# A nanobody against a Pleosporales thioesterase domain

The target was a thioesterase domain-containing protein from the fungal order Pleosporales, and the sequence used may represent one domain of it. The site comprised an N-terminal loop, a neighbouring helix, and a strand with its nearby loops.

Target sequence: MSGSLHGGAVALLFDICTSTAINAVNREGFWDTGHVSRNLNCTYMRPAPEGAKVFVESWVVHLGKRMGLTAGVMKLDSLDGKVCYSCEHGKASVGSSSL

Starting nanobody (VHH, 126 residues): QVQLVESGGGLVQAGGSLRLSCAVSGRTSSIFAIGWFRQAPGKEREFVATILWKYNVYLYADSVKGRFTISRDTAKNMVFLQMNSLKIEDTALYYCAVIDNPYSYYPFIPGNYNYWGQGTQVTVSS

Modelled complex:
């Protein structure tokens, strides 16, 4: 298997990282019993060169009762670097949300 | 089969800096990730930062982003954690950890790390 950061690995990392962003802000009775993807839209603005440092940032855009939106970017070389990939990730809560 | 030795911990005033080191030895050819976790007394082990070694991807917990920098020396199989702008909340035992299992892709979960160092204490005082 190649060790290069290919498009499939990008999508997997965004899925993991943006989903994890929900877990950082959930609470008892609110998005704490699991969530599933409704869509994952990746934009490949430019390829990361082989061996380049890639920094992932992710955040929650909005969480409603059942539906939420998360987003992420991958930046080259530093946390202030040029964006090479971005995503929007639509999520749904699996369980009941009280808020 | 993989051994990890942390160093660089100590006592530092809030706002100060420390640099942690982790030397990785043994069977290193299949390493997927090397990262840092921390554990304060009475709390669960918490993700800090990791490098996905194969992909050269850098991941940080939100609580340390912008303050901590993870870095690598691939030739020496070493990983470093530069900790700046330290807060009292950063006081913890800091562990270096490795994923060498290609089937474990969730680097935020301590249970997915196969090998752990003994930890190095970081204490931040006011």
């Amino acid at each position: 298997m190649s060790g290069s950061l290919h498009g499939g690995a990008v999508a997997l990392l965004f899925d993991i990282c943006t989903s994890t962003a929900i877990n950082a802000v959930n609470r008892e009775g609110f998005w704490d019993t699991g969530h599933v993807s409704r869509n994952l839209n990746c934009t490949y603005m430019r390829p990361a060169p082989e061996g380049a440092k890639v920094f992932v940032e992710s955040w929650v855009v909005h969480l409603g009762k059942r539906m939420g939106l998360t987003a992420g970017v991958m930046k080259l070389d530093s946390l202030d670097g040029k964006v090479c990939y971005s995503c929007e990730h639509g999520k749904a809560s699996v369980g009941s949300s009280s808020l | 089969q993989v051994q990890l030795v942390e160093s660089g911990g100590g006592l530092v005033q809030a706002g100060g800096s420390l640099r942690l080191s982790c030397a990785v030895s043994g069977r290193t050819s299949s390493i997927f990730a090397i990262g840092w976790f921390r554990q304060a007394p009475g709390k669960e082990r918490e993700f800090v930062a990791t490098i996905l070694w194969k992909y050269n991807v850098y991941l940080y917990a939100d609580s340390v982003k912008g303050r901590f920098t993870i870095s690598r020396d691939t030739a020496k199989n070493m990983v470093f954690l530069q900790m700046n702008s330290l807060k009292i909340e950063d006081t913890a035992l800091y562990y270096c950890a490795v994923i060498d299992n290609p089937y474990s892709y969730y680097p935020f979960i301590p249970g997915n790390y196969n090998y752990w160092g003994q930890g190095t204490q970081v204490t931040v005082s006011s």

All structures and binding outcomes described here came from computational prediction rather than measurement. Residues are numbered sequentially along each chain, without an antibody numbering scheme.

In the starting model, the nanobody's CDR2 ran along the target strand at Val54 to Val56 and also reached the N-terminal loop and the helix. CDR3 lay against the helix around target Ile16, while framework residues Tyr60 and Lys65 touched target Phe55 and Leu79, respectively. Each round applied one or more swaps to the template, meaning the best design so far, and compared the variant with it.

## The CDR2 strand and the CDR3 helix contact

Round 1 combined Leu52Arg + Asn56Asp + Tyr58Arg in CDR2. Binder Leu52 had rested on target Leu13. Asn56 had hydrogen-bonded to the backbone of target Gly51 and Ala52, touched Lys53 and paired its own backbone with Val54. Tyr58 had lain against target Lys53 and Phe55, with backbone hydrogen bonds to Val54 and Val56.

The variant was predicted to bind far more weakly, and it had no reliable placement on the target. Three charges had entered a closely fitted surface, where shedding their water would probably be costly, but no single swap could be blamed from this round.

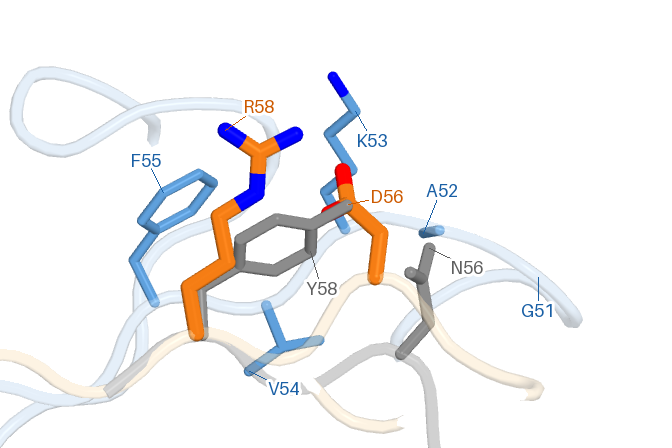
Asn56Asp + Tyr58Arg, overlaid on the template's pose near target Gly51 to Phe55, with old side chains in gray, new ones in orange and target residues in blue. These views use one predicted model apiece and draw its polar contacts as dashes; the description keeps to bonds found in a majority of the models.

Round 2 made the CDR3 swap Tyr106Leu, replacing a ring that had leaned on target Ile16. It underperformed in silico. Leucine still reached Ile16, and binder Pro107 now touched it too, so the contacts did not readily explain the decline.

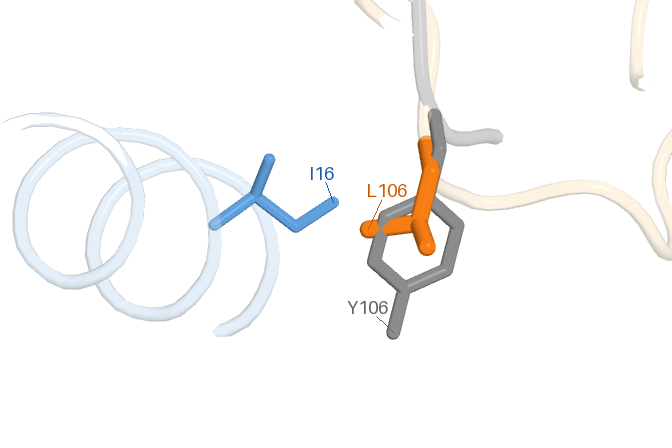
Tyr106Leu beside target Ile16.

In round 3, Asn56Tyr replaced the binder amide that had bonded to the backbone of target Gly51 and Ala52. The swap was expected to hurt greatly, and the model could not settle on a bound arrangement. A long aromatic side chain probably could not reproduce the short-range hydrogen bonds of asparagine.

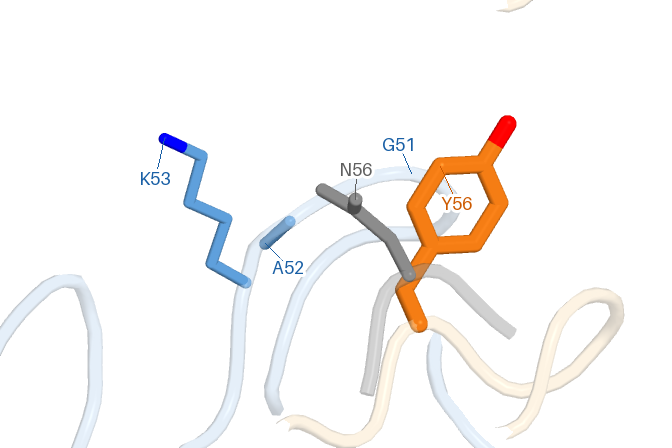
Asn56Tyr near target Gly51, Ala52 and Lys53.

## CDR2 between the N-terminal loop and the strand

Round 4 introduced Tyr55Lys. The binder's tyrosine had covered Gly3, Ser4 and Leu5 of the target loop, along with Ala9 of the helix. Predicted binding became much weaker, with no dependable model of the complex. A flexible, charged chain was presumably a poor substitute for a flat ring on this uncharged patch.

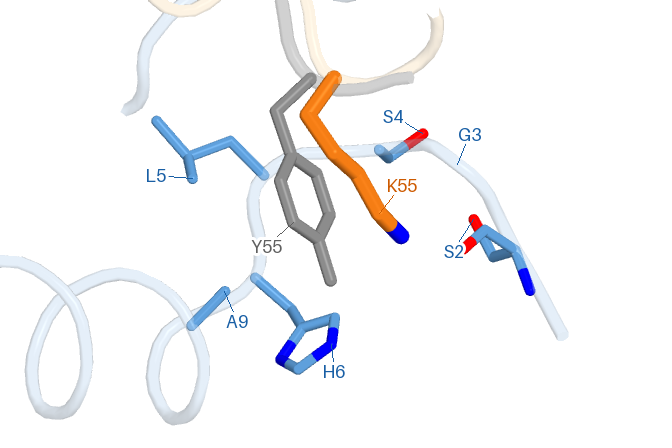
Tyr55Lys, overlaid on the template's pose, with target Ser2 to His6 and Ala9.

Round 5 joined Tyr55Ala + Tyr58Trp + Phe108Asn. Binder Tyr55 had spanned the target's N-terminal loop and Ala9, Tyr58 had lain along the strand at Lys53 and Phe55, and Phe108 had sat against Ile16, Cys17 and Thr20 of the helix. This combination underperformed severely in silico, and its position on the target was uncertain. Removing two rings while enlarging another may have disturbed several parts of the interface, although the individual effects could not be separated.

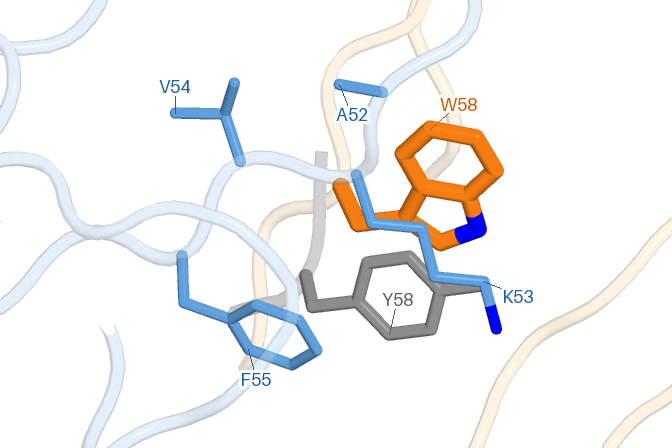
Tyr58Trp beside target Ala52 to Phe55.

Round 6 tested Asn56Trp, again exchanging the amide that had engaged the target backbone at Gly51 and Ala52. Far weaker binding was predicted, and no convincing complex emerged. The indole carries a hydrogen-bond donor, but it was probably too bulky to put that donor where the amide had been.

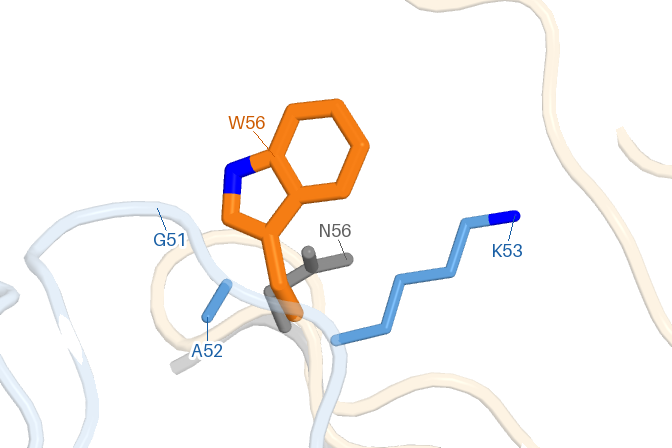
Asn56Trp, overlaid on the template's pose, near target Gly51, Ala52 and Lys53.

Round 7 applied Tyr58Arg alone, at the binder ring that had rested on target Lys53 and Phe55. It was expected to hurt badly and left the binding mode unresolved. Arginine could in principle keep the backbone hydrogen bonds, so the likelier causes were the loss of ring packing and a positive charge close to target Lys53. This swap was thus sufficient for a large decline, though its partners in round 1 may also have contributed there.

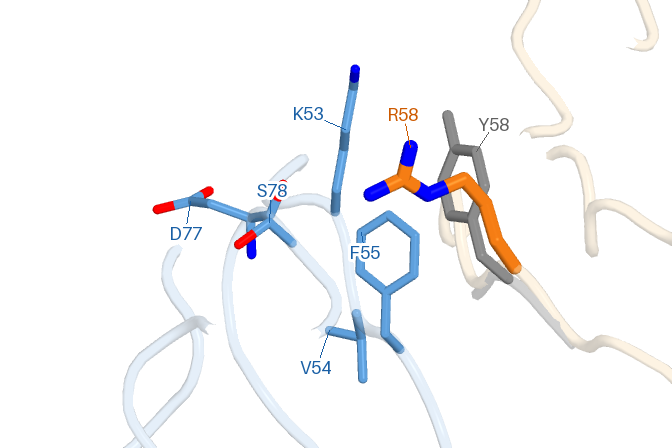
Tyr58Arg, overlaid on the template's pose, with target Lys53, Val54, Phe55, Asp77 and Ser78.

In round 8, Asn56His put a small polar ring in place of the amide bonded to target Gly51 and Ala52. The variant fell far short of the template in silico and could not be placed with confidence. Histidine can both donate and accept hydrogen bonds, so its result, together with those of tyrosine and tryptophan, suggested that the size and geometry of asparagine mattered as well as its polarity.

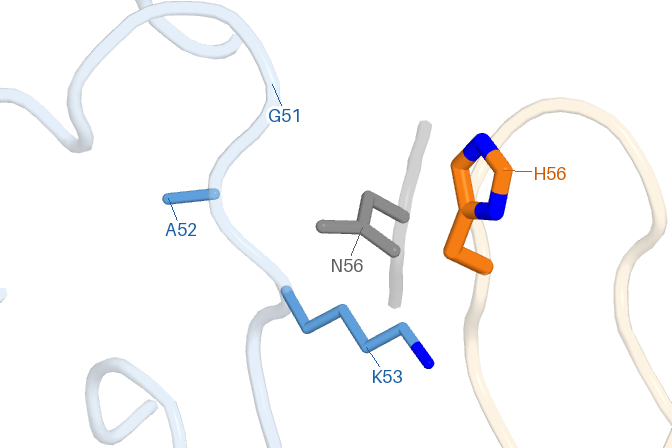
Asn56His near target Gly51, Ala52 and Lys53.

Round 9 used Leu59Gly to remove the binder side chain that had touched target Val56. The design was predicted to bind much more weakly, without a well-defined orientation. Glycine gave up a hydrophobic contact and may also have loosened the backbone next to binder Tyr58, which paired with the target strand.

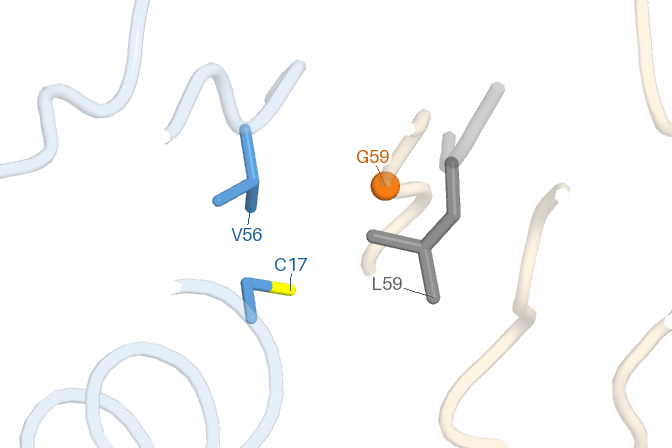
Leu59Gly near target Cys17 and Val56.

## The N-terminal loop and adjoining helix

Round 10 made Tyr55Phe, removing only the hydroxyl from the binder ring that had contacted target Gly3, Ser4, Leu5 and Ala9. Predicted binding was essentially unchanged, and the starting design remained the template. Phenylalanine kept Leu5 and Ala9 while losing Gly3 and Ser4. Set beside the lysine result, this suggested that the ring's hydrophobic contacts mattered more than its hydroxyl.

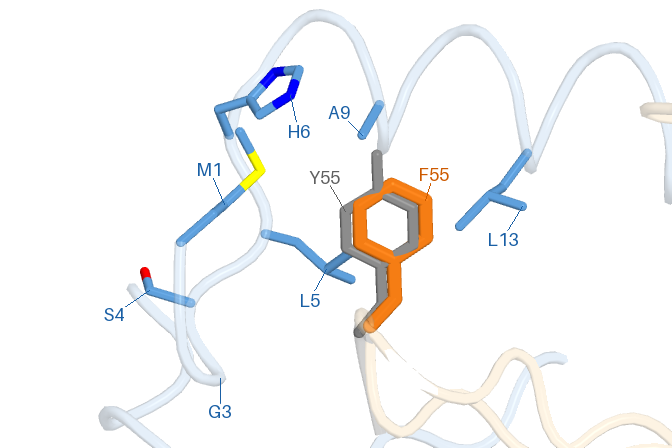
Tyr55Phe with target Met1, Gly3 to His6, Ala9 and Leu13.

Round 11 introduced Lys54Tyr, at a binder position that had touched only target Gly3. The variant was predicted to bind more tightly and became the template. Tyr54 lay against target Met1, Ser2 and Gly3, and its backbone formed a hydrogen bond with that of Gly3. The ring probably offered the loop a broader, firmer surface than lysine had, helping the two backbones meet.

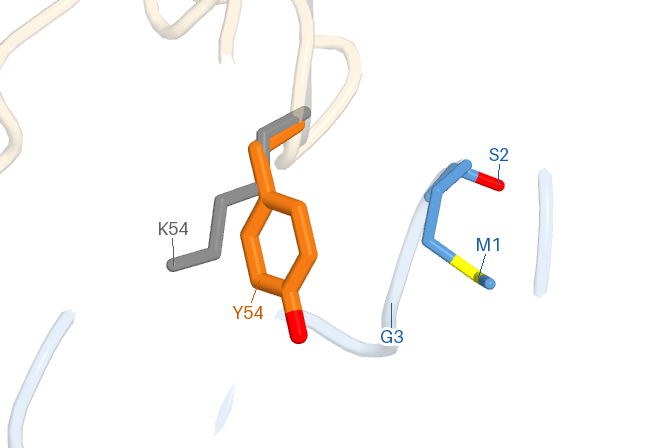
Lys54Tyr against target Met1, Ser2 and Gly3.

Round 12 tried Tyr55Asn on the new template, in which binder Tyr55 rested on target Leu5 and Ala9. The swap was expected to hurt considerably, and the model found no trustworthy binding mode. A short polar amide probably could not cover these nonpolar side chains as a ring did.

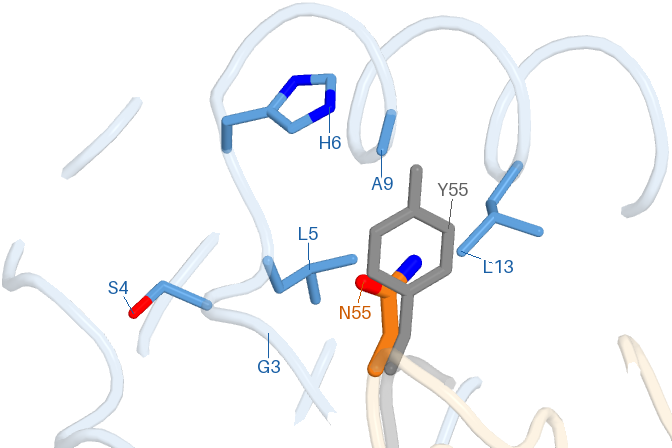
Tyr55Asn, overlaid on the template's pose, with target Gly3 to His6, Ala9 and Leu13.

In round 13, Val57Leu lengthened a binder side chain that had sat among target Leu5, Leu13 and Val54. It underperformed by a wide margin in silico, and the complex was no longer well defined. Both residues are hydrophobic, so shape was the likely issue. Valine branches close to the backbone and suits a strand, whereas leucine reaches farther and may have crowded the meeting point of loop, helix and strand.

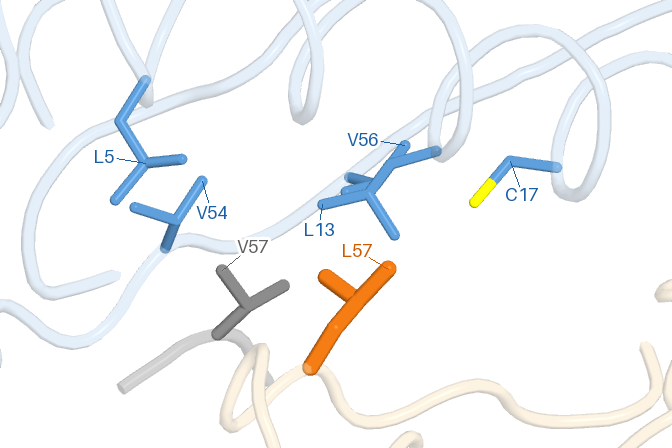
Val57Leu among target Leu5, Leu13, Cys17, Val54 and Val56.

Round 14 made Pro107Ala in CDR3, where the proline had only grazed target Ile16. Binding was predicted to be far weaker, and no secure placement was obtained. So marginal a contact could hardly account for the change. Proline restricts the backbone, and it may have held CDR3 in a shape that presented binder Phe108 to the helix.

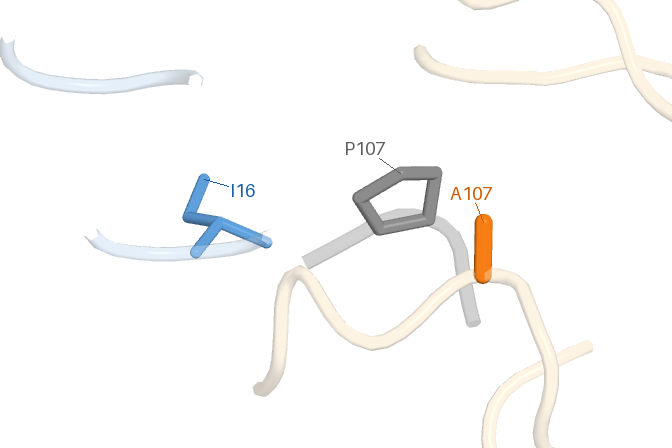
Pro107Ala beside target Ile16.

Round 15 tested Tyr55Trp, enlarging the binder ring that had contacted target Leu5 and Ala9. This design outperformed the template in silico and replaced it, carrying both Tyr54 and Trp55 forward. Tryptophan retained Leu5 and Ala9 and also reached target Leu13. Its larger face probably covered more of the hydrophobic patch between loop and helix.

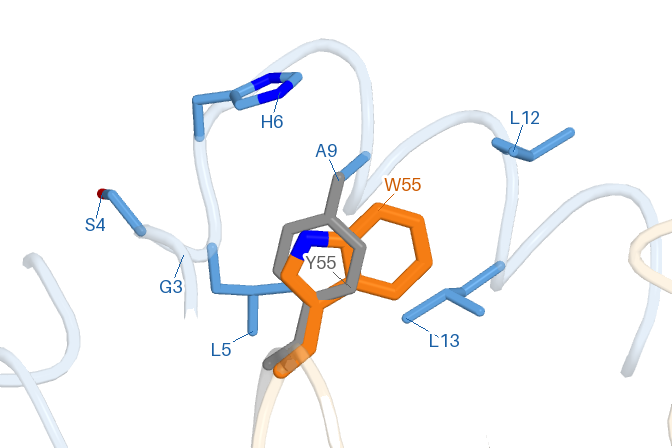
Tyr55Trp with target Gly3 to His6, Ala9, Leu12 and Leu13.

## Side chains facing the strand and helix

Round 16 introduced Tyr58Ile. The binder's tyrosine had lain on target Lys53 and Phe55 while its backbone paired with Val54 and Val56. The swap was expected to hurt substantially, and the nanobody's position became uncertain. Isoleucine is uncharged and favors strands, so charge alone could not explain the sensitivity of this position. Both isoleucine and arginine lacked the aromatic ring, which probably fitted against the target's lysine chain and phenyl group.

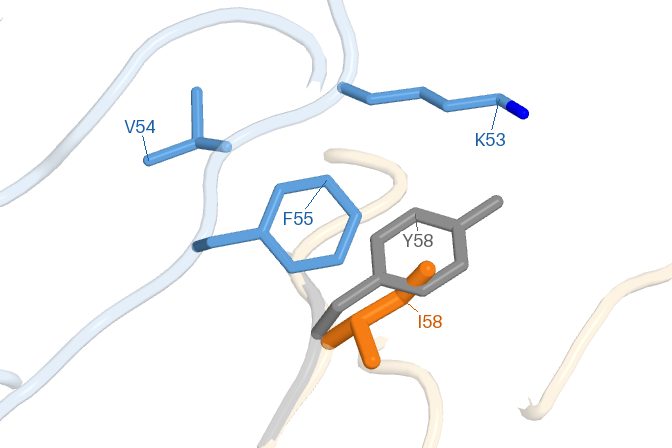
Tyr58Ile, overlaid on the template's pose, beside target Lys53, Val54 and Phe55.

Round 17 applied Trp55Phe to the binder residue then touching target Leu5, Ala9 and Leu13. The variant was predicted to bind much more weakly. Phenylalanine held Leu5 and Ala9 but missed Leu13, and binder Tyr54 lost its contact with target Met1. Phenylalanine had matched tyrosine in round 10, but here it was compared with tryptophan, whose extra reach probably accounted for part of the gap.

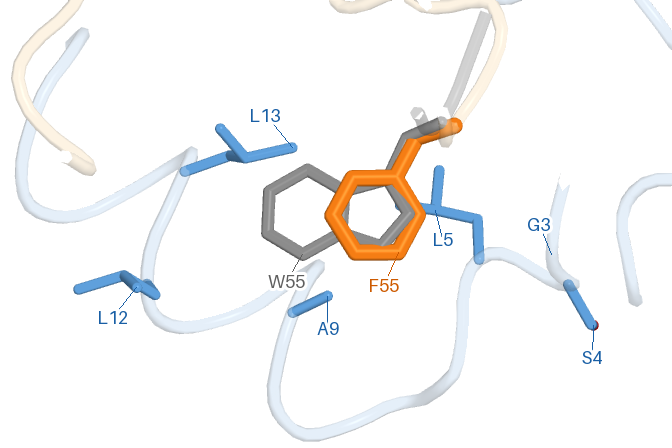
Trp55Phe with target Gly3, Ser4, Leu5, Ala9, Leu12 and Leu13.

Round 18 combined Ser104Pro + Tyr105Leu + Gly111Asp in CDR3. Binder Tyr105 had rested on target Leu12, while Ser104 and Gly111 had made no lasting contact with the target. Together the swaps were expected to help, and all three passed into the template.

Leu105 now lay against target Ile16, which binder Tyr106 no longer touched. Neither Pro104 nor Asp111 engaged the target consistently. Leucine may have fitted the helix better, or proline and the loss of a glycine may have stiffened the loop, but no variant isolated these effects.

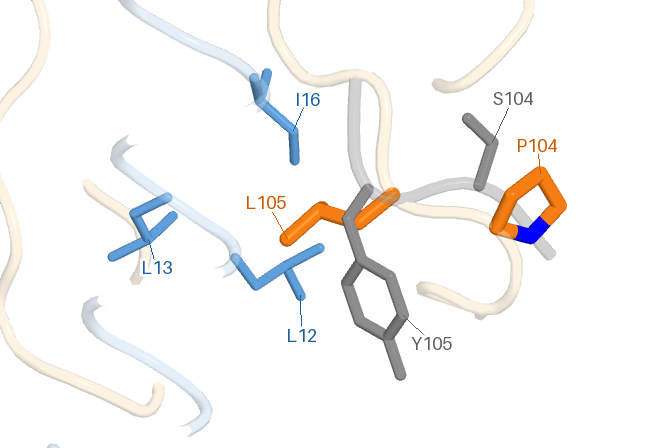
Tyr105Leu + Ser104Pro near target Leu12, Leu13 and Ile16.

Round 19 made Phe108Gly, removing the binder ring that had covered target Ile16, Cys17 and Thr20. The design underperformed heavily in silico and was not kept. Glycine only brushed Thr20, and other contacts shifted. Binder Leu105 left Ile16, Tyr54 left Ser2, and Trp55 lost a hydrogen bond that it had made in the template to the backbone of target Ser4. New contacts from binder Val57, Leu59 and Pro104 to target Val56, Cys17 and Leu12, respectively, did not compensate. The ring had probably anchored CDR3 and steadied the interface as a whole.

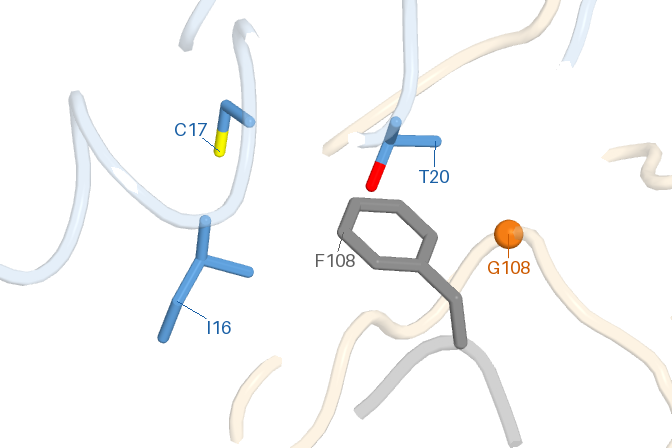
Phe108Gly beside target Ile16, Cys17 and Thr20.

## The resulting interface

The best design was that of round 18, carrying Lys54Tyr + Tyr55Trp + Ser104Pro + Tyr105Leu + Gly111Asp. It was predicted to bind far more tightly than the starting nanobody, and its interface was modelled with confidence. It retained the CDR2 strand pairing, while framework Tyr60 touched target Phe55 and Leu79, and Lys65 formed a salt bridge with target Glu57.

Final sequence: QVQLVESGGGLVQAGGSLRLSCAVSGRTSSIFAIGWFRQAPGKEREFVATILWYWNVYLYADSVKGRFTISRDTAKNMVFLQMNSLKIEDTALYYCAVIDNPYPLYPFIPDNYNYWGQGTQVTVSS

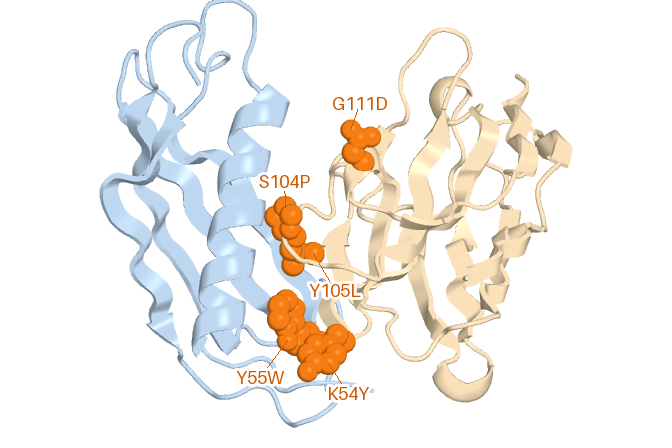
The whole final complex, with the target in pale blue, the binder in pale orange and the side chains that differ from the start as orange spheres.

## What the predictions favored at this site

The predictions favored a binder whose CDR2 paired backbone to backbone with target Val54 and Val56 and presented closely fitted side chains. These were Asn56 for the target backbone at Gly51 and Ala52, compact Val57 among Leu5, Leu13 and Val54, aromatic Tyr58 over Lys53 and Phe55, and hydrophobic Leu59 against Val56.

Toward the target's N-terminal loop, large rings were preferred: tyrosine at binder position 54, and tryptophan at 55 to reach target Leu5, Ala9 and Leu13. On the helix, the predictions favored Phe108 over target Ile16, Cys17 and Thr20, with Pro107 beside it and tyrosine rather than leucine at 106. Pro104, Leu105 and Asp111 were supported only as a set.

The changes to avoid, according to the predictions, were lysine or asparagine at binder position 55, rings at 56, a longer side chain at 57, loss of the ring at 58, alanine at 107, and glycine at 59 or 108.